# Side-chain recognition between a minibinder and methionine aminopeptidase

The target is a bacterial methionine aminopeptidase.

Target sequence: MSIETEKDLIGLKKIGKIVGLVLKEMKAFAKSGMSTKELDDFGLDLLKRYGARSAPVITYNFPGTTCISVNREIAHGIPSSKKILKDGDLINIDVSAELGGYFGDNGSSFILGQAHPILSSLVDCSRTSLYKGVAQAKAGNRISDIGKAIHEEAKSYGFTVIKNLMGHGTGGSLHEAPKYIPCYEDKRYSQKLKSGMVLAIETFISTKSEIAMETSDGWTLVTRDGSYVAQQEHTIVVTDQEPILLTASNGV

Starting minibinder sequence: MKDYDIKFESEEEEKLFEEILEEYEKLVKKNGGKPVFSKWDFKSRTLAGLTVEELKEYLEEVKKR

The two are predicted to dock like this:
Amino acid sequence: MSIETEKDLIGLKKIGKIVGLVLKEMKAFAKSGMSTKELDDFGLDLLKRYGARSAPVITYNFPGTTCISVNREIAHGIPSSKKILKDGDLINIDVSAELGGYFGDNGSSFILGQAHPILSSLVDCSRTSLYKGVAQAKAGNRISDIGKAIHEEAKSYGFTVIKNLMGHGTGGSLHEAPKYIPCYEDKRYSQKLKSGMVLAIETFISTKSEIAMETSDGWTLVTRDGSYVAQQEHTIVVTDQEPILLTASNGV
Amino acid sequence: MKDYDIKFESEEEEKLFEEILEEYEKLVKKNGGKPVFSKWDFKSRTLAGLTVEELKEYLEEVKKR
Repeated sequence: MSIETEKDLIGLKKIGKIVGLVLKEMKAFAKSGMSTKELDDFGLDLLKRYGARSAPVITYNFPGTTCISVNREIAHGIPSSKKILKDGDLINIDVSAELGGYFGDNGSSFILGQAHPILSSLVDCSRTSLYKGVAQAKAGNRISDIGKAIHEEAKSYGFTVIKNLMGHGTGGSLHEAPKYIPCYEDKRYSQKLKSGMVLAIETFISTKSEIAMETSDGWTLVTRDGSYVAQQEHTIVVTDQEPILLTASNGV
Repeated sequence: MKDYDIKFESEEEEKLFEEILEEYEKLVKKNGGKPVFSKWDFKSRTLAGLTVEELKEYLEEVKKR
């Protein structure tokens, strides 16, 4: 969406803070021996306390409150009592929710406990590439400037990006125009940014493969070669200068 | 009705994209569900960045399911 009123900005700041706090608290709650279902139930309880509704549930009938993806699962992982977290796991949590007609979307990849050096480097790259992409999200720049900055940062670490997972517009619904904010420069998706635009900017930094595919569960995304992928995400408002980080409370 | 705004560079790209979405519709029906427009928008996001050669490979993988 584009912000039209002070009410829009207030509503977006409120839901952005909520999903940021929920993500932060879920990361702190995650521990070895916990199922992803238990972690998701904790996220559901927090959303209920804030009065917010799960965006994937209301938008797509997703079979979970949050998306929790482990190790070689890139994104859209279904919370399950059979998926037990272990020390050294690469975990992605994506929290999106609605309150009062406004949507916020954020996500983070992190390592539970001791980090393998390559996975630690991947997570660090996913964070630094997000900030480089977000720094391009100002009025007068183009969507392709965001993806170029993300891709250049990934290359500087010796990594690549997933080409078929990307950021999007948000705010009045979970996914809206601009629908395609790639992690690389694509001239097909080079719309100019305007002040007040609300964007979910997210990175998908990969160790090797560039293509995500759905598993047989119809939701969970993986690569064909089992590449590791790390994601970081903020919901932001485009301004003439630095963007407003609506989800800054997540500590990413 | 299509709820995506992909800018296709060729008729071949567009046909491959639509064929992949039709194969997903078949999988939904096989599993007792119905396709919805929001589901097509959701699936189209995983196709938007692919080349013609990558779309061909993707279609082959979907058909194996």

All structures and binding effects described here are computed estimates, which only experiments could confirm.

## The second helix and the loop that follows it

In round 1, the binder substitution G49E was predicted to diminish binding relative to the starting design, which served as the template (the best design so far). G49, in the loop after the second helix, had only grazed the target's K163, Y184 and R188. Although the nearby positive charges might seem to invite a glutamate, the variant could not be placed reliably on the target. The loop may have needed glycine's small size or backbone freedom.

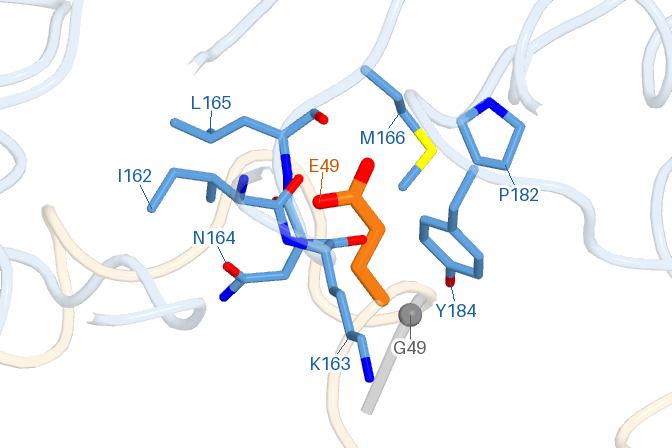
G49E, with the variant laid onto the earlier pose, showing the old residue in gray, the new one in orange and target residues, including K163, N164 and Y184, in blue. Only one of the repeated predictions is pictured each time, with dashes for its possible hydrogen bonds; the text goes by what most predictions agree on, which may be fewer bonds.

Round 2 tested L50Y, one position along, and computed binding went down. L50 had rested against the target's N164, whereas the tyrosine variant had no well-defined binding mode. A long, rigid ring may have been hard to fit where a branched aliphatic chain had sat.

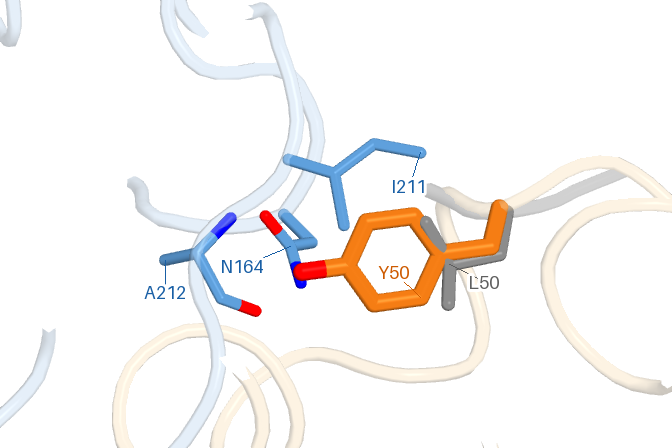
L50Y, with the variant laid onto the earlier pose, beside target N164, I211 and A212.

R45Q, in the second helix, gave a poorer predicted binder in round 3. The arginine had lain against the target's H168 and H175 and hydrogen-bonded to the backbone of K179. With glutamine, the binder's position became uncertain. Glutamine can also donate hydrogen bonds, but it is shorter and neutral, so arginine's reach or charge probably mattered.

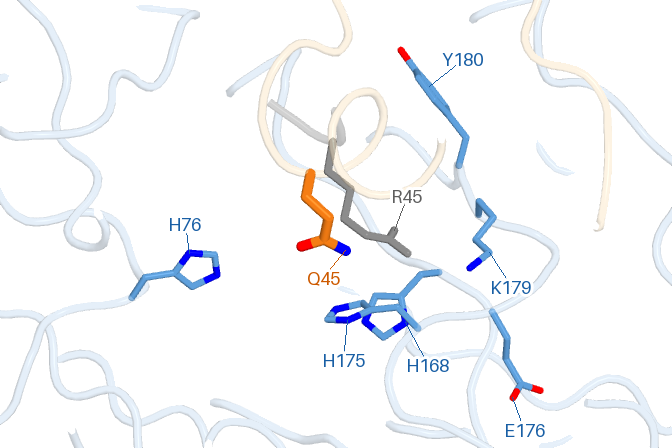
R45Q with target H168, H175, K179 and Y180.

With L50A, in round 4, the modelled interaction got weaker. Alanine removed most of the side chain that had met the target's N164, and no dependable complex emerged. Since both a larger and a smaller residue had lost ground, the site appeared to favor leucine's particular size and shape.

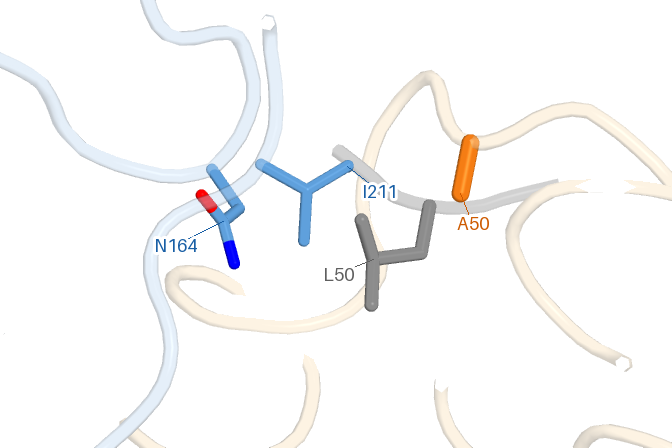
L50A beside target N164 and I211.

Round 5 made the substitution A48V in the same loop, and it was predicted to boost binding. Alanine had reached only the target's Y180, while valine also touched M166 and Y189. Its added methyl groups plausibly filled a hydrophobic recess among the methionine and the aromatic rings. Elsewhere, binder K7 gained contact with target R188 and binder T46 with target L221, while binder E61 no longer nestled against target R224. This variant became the template.

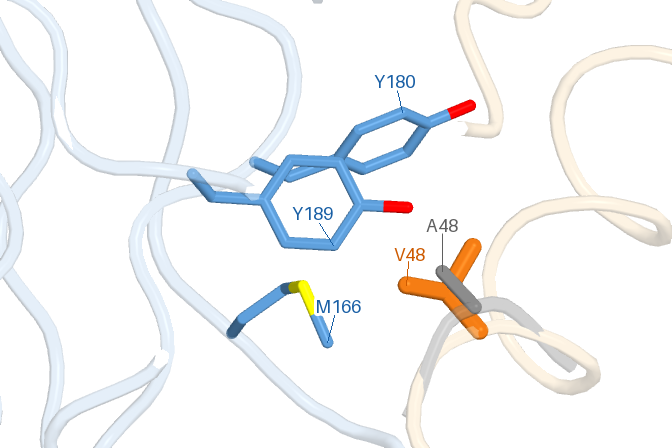
A48V among target M166, Y180 and Y189.

In round 6, R45H made computed binding go down sharply. In the new template, R45 hydrogen-bonded to the backbone of the target's M166, G167 and K179 and lay against H175 and Y180. The histidine variant had no trustworthy placement. As with glutamine, a shorter and largely neutral side chain seemed unable to replace a guanidinium group that can serve several backbone carbonyls at once.

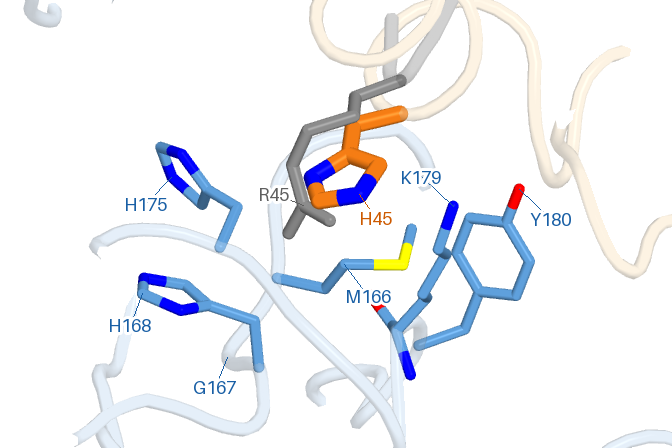
R45H with target M166, G167, H175, K179 and Y180.

Round 7 combined E9I/L50V and produced a much poorer predicted binder. E9, in the loop before the first helix, had leaned on the target's R188, and L50 now touched both N164 and I211. How the variant would sit was unclear. Isoleucine removed a negative charge beside an arginine, and valine shortened a side chain already sensitive to replacement, but their effects could not be separated.

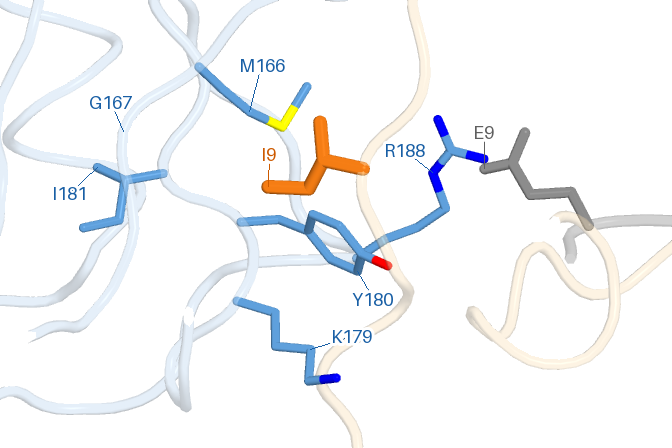
E9I, with the variant laid onto the earlier pose, near target K179, Y180 and R188.

F42H, in round 8, was predicted to diminish binding greatly. From the second helix, F42 had settled among the target's Y60, H76, H175 and W219, and without it no clear binding arrangement was found. Histidine kept a ring, but a smaller and more polar one, which suggested that this aromatic pocket favored a hydrophobic occupant.

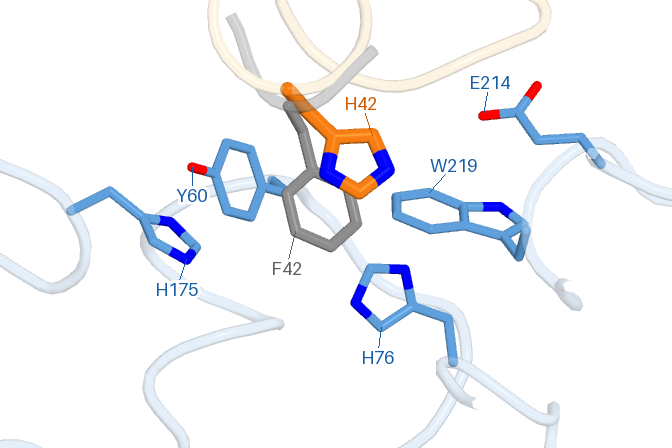
F42H among target Y60, H76, H175 and W219.

## The chain ends and their partners in the second helix and its loop

The modelled interaction got much weaker with R65Q in round 9. The binder's C-terminal arginine had only skimmed the target's E214, T215 and S216, yet the glutamine variant could not be positioned with any assurance. Such faint contacts did not explain so large a loss, although a longer-range attraction to E214 may have contributed.

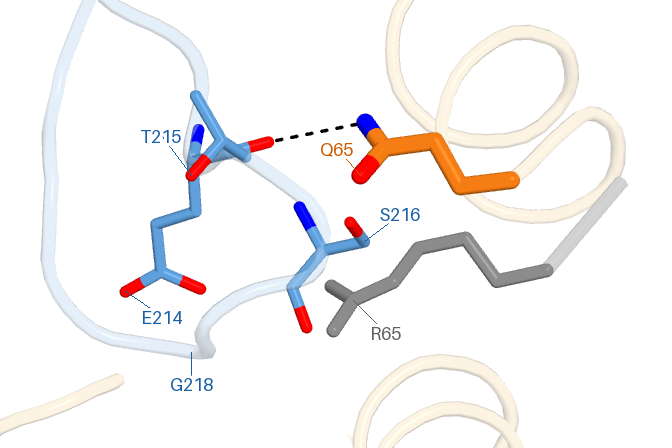
R65Q near target E214, T215 and S216.

Round 10 paired K43G/V48K, and computed binding went down steeply. K43 had formed a salt bridge with the target's E214, and V48 had occupied the recess lined by M166, Y180 and Y189. The variant's binding mode was unresolved. Glycine removed the bridge and tends to destabilize helices, while lysine brought a charge to a hydrophobic site, so either could have been responsible.

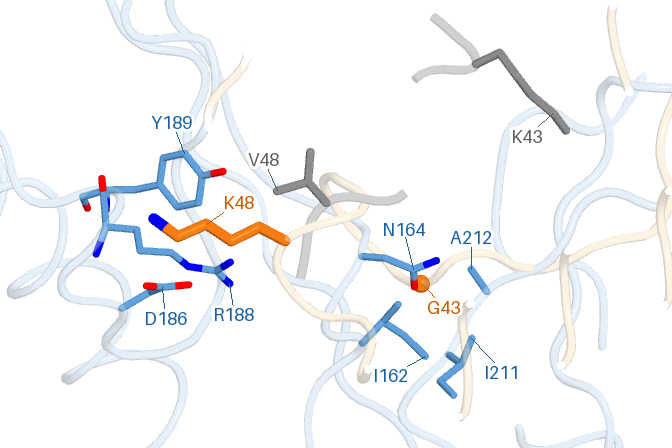
K43G/V48K, with the variant laid onto the earlier pose, near target residues including N164, R188, Y189 and I211.

I6L/K43L, in round 11, was a far poorer predicted binder. Leucine at position 6, in the N-terminal loop, kept isoleucine's contact with the target's Y180. Leucine at position 43 lost the salt bridge to E214 and merely brushed Y180.

The binder also shifted, bringing its P35 and F37 onto target Y60. Binder D3 lost its backbone hydrogen bond to target K179, binder K7 left target R188, and binder F42 parted from target W219. The missing bridge was a plausible cause, though neither substitution was tested alone.

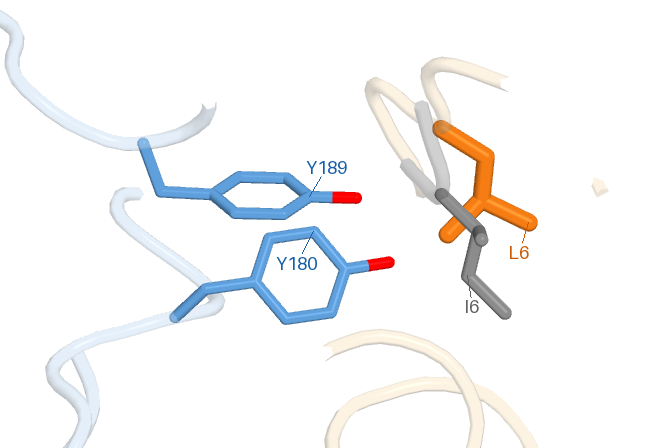
I6L beside target Y180 and Y189.

In round 12, R65K was predicted to diminish binding. Lysine gained a hydrogen bond to the backbone of the target's E214, where arginine had made only glancing contact, while binder K7 lost touch with target R188. The loss was milder than with glutamine, consistent with some value in a positive charge here, but the local contacts did not explain why arginine was preferred.

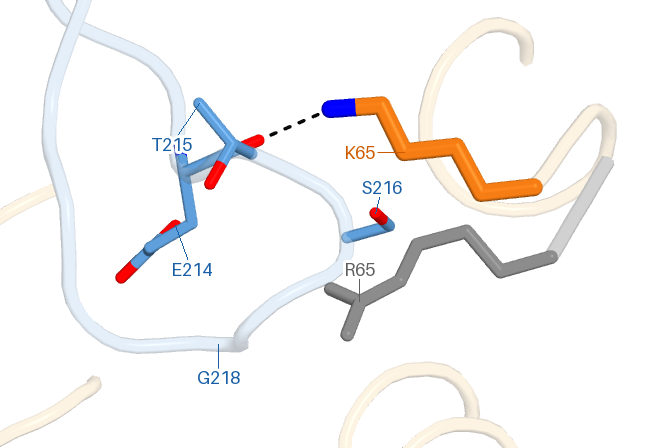
R65K near target E214, T215 and S216.

Round 13 introduced E9H/R45L, and the modelled interaction got far weaker. The template had held E9 against the target's R188 and R45 against the backbone of M166, G167 and K179, but the variant found no convincing position. Leucine's side chain cannot form hydrogen bonds, and the result agreed with the earlier replacements of R45. Losing the charge of E9 may have added to the cost.

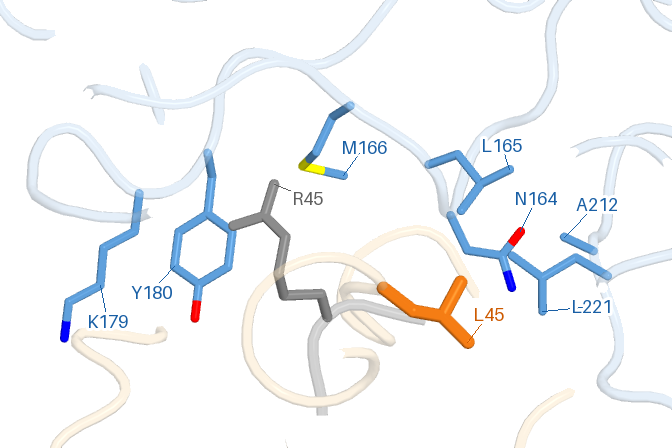
R45L with target residues including M166, K179 and Y180.

D3L/R65Y changed both ends of the binder in round 14 and sent computed binding down a long way. D3 had made a backbone hydrogen bond to the target's K179, and R65 had hovered near E214. The variant's placement was left in doubt. Each substitution removed a charge near an opposite one on the target, which may have mattered, but their shares were unknown.

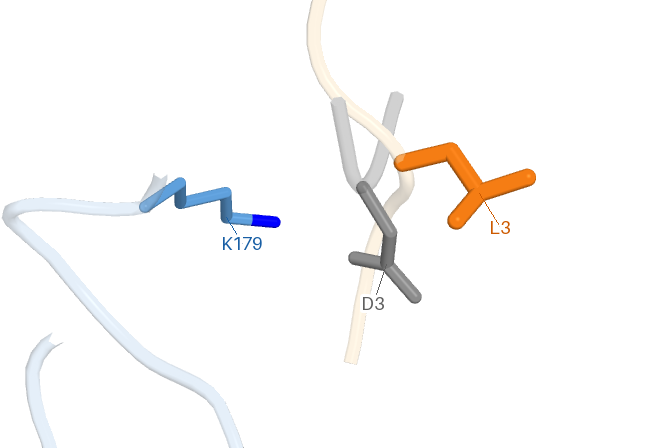
D3L, with the variant laid onto the earlier pose, beside target K179.

## The first helix and the loops on either side of the second

E13Q/V48A gave a poorer predicted binder in round 15. In the first helix, E13 had formed a salt bridge with the target's R188, which neutral glutamine scarcely reached. Alanine at position 48 kept Y180 but gave up M166 and Y189.

Binder R45 gained a hydrogen bond to target H175 and lost the one to the G167 backbone, while binder F42 and T46 lost contact with target W219 and L221, respectively. Because V48A reversed the substitution of round 5, it probably accounted for part of the decline. The cost of E13Q alone remained unknown.

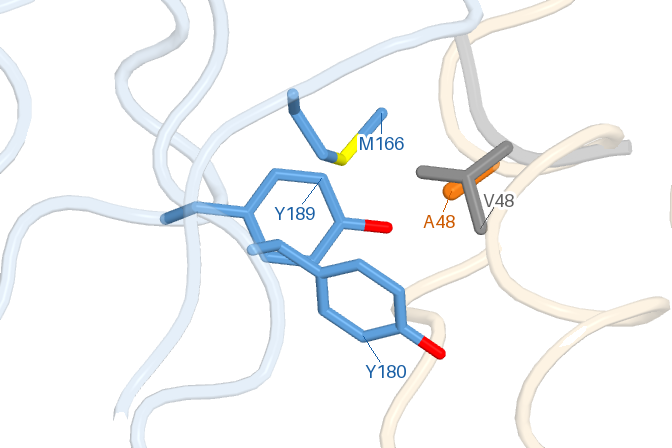
V48A among target M166, Y180 and Y189.

With Y24R/K29E, both in the first helix, the modelled interaction got stronger in round 16. Y24 had touched the target's E214 in the starting design but had no lasting contact in the template. Arginine lay against E214 and formed a salt bridge with it, while position 29 had no steady target partner before or after.

Binder L27 and N31 also came to rest on target S216. In exchange, binder K43 lay less closely against target E214, binder K7 left target R188, and binder R45 lost its hydrogen bond to the target's G167 backbone. The new charge pair was the likeliest explanation for the gain, though a contribution from K29E could not be excluded. The double variant became the template.

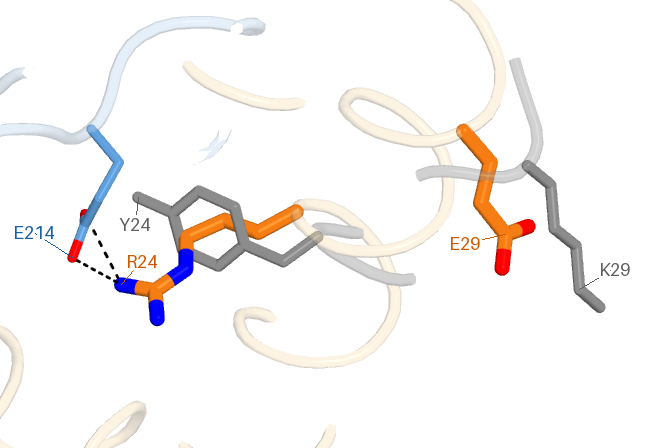
Y24R/K29E, with the old binder laid onto the new pose, and target E214.

In round 17, F37S, in the loop before the second helix, was predicted to boost binding. Phenylalanine had only brushed the target's N61, and serine made equally faint contact with Y60, while binder R45 gained contact with target H175. These small changes did not clearly explain the gain, though a small polar residue may have suited the loop better than a poorly buried ring. The substitution was carried forward.

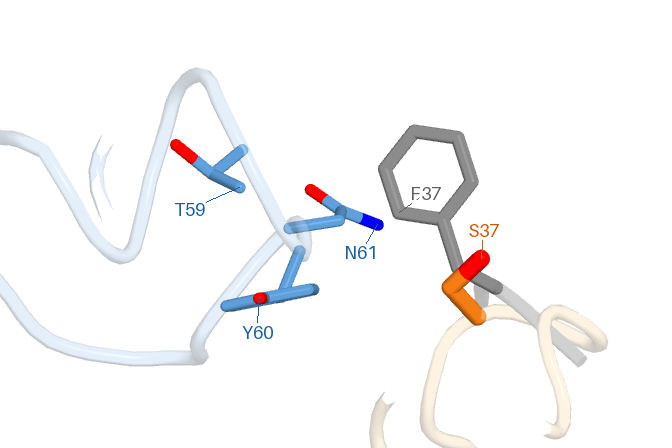
F37S near target T59, Y60 and N61.

## The interface as a whole

The best design carried Y24R/K29E/F37S/A48V. It was a far better predicted binder than the starting design, and its interface was modelled with confidence.

Final minibinder sequence: MKDYDIKFESEEEEKLFEEILEEREKLVEKNGGKPVSSKWDFKSRTLVGLTVEELKEYLEEVKKR

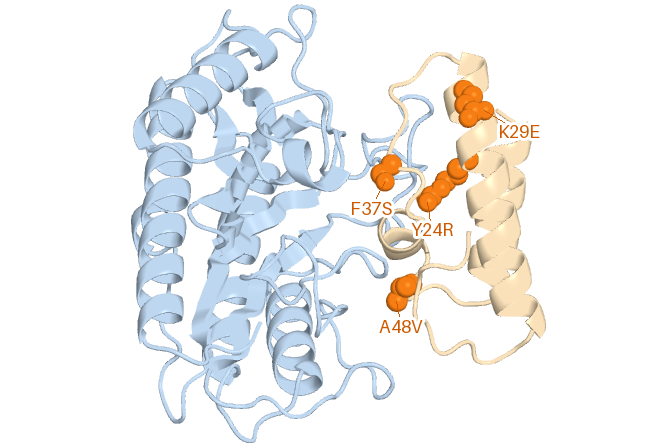
The whole final complex, with the target in pale blue, the binder in pale orange and the side chains that differ from the start as orange spheres.

The predictions favored an interface centered on the binder's second helix and the loop after it. Position 42 called for a hydrophobic ring among the target's Y60, H76, H175 and W219, and position 45 for an arginine reaching the backbone of M166 and K179. The loop did best with valine at 48 against target M166, Y180 and Y189, glycine at 49, and leucine at 50 against target N164 and I211.

Around this core, the favored design matched the target's charges, although these pairs were not tested singly. Binder R24 and K43 met target E214, and binder E9, D41, E54 and E61 paired with target R188, K179, K163 and R224, respectively. At the margins, the predictions preferred serine to phenylalanine at 37 and arginine at 65, despite their sparse contacts.

The changes to avoid, on these predictions, were a more polar ring at 42, a shorter neutral residue at 45, alanine at 48, glutamate at 49, and a residue larger or smaller than leucine at 50. Combinations that removed charges facing the target's E214 or R188 were also consistently disfavored.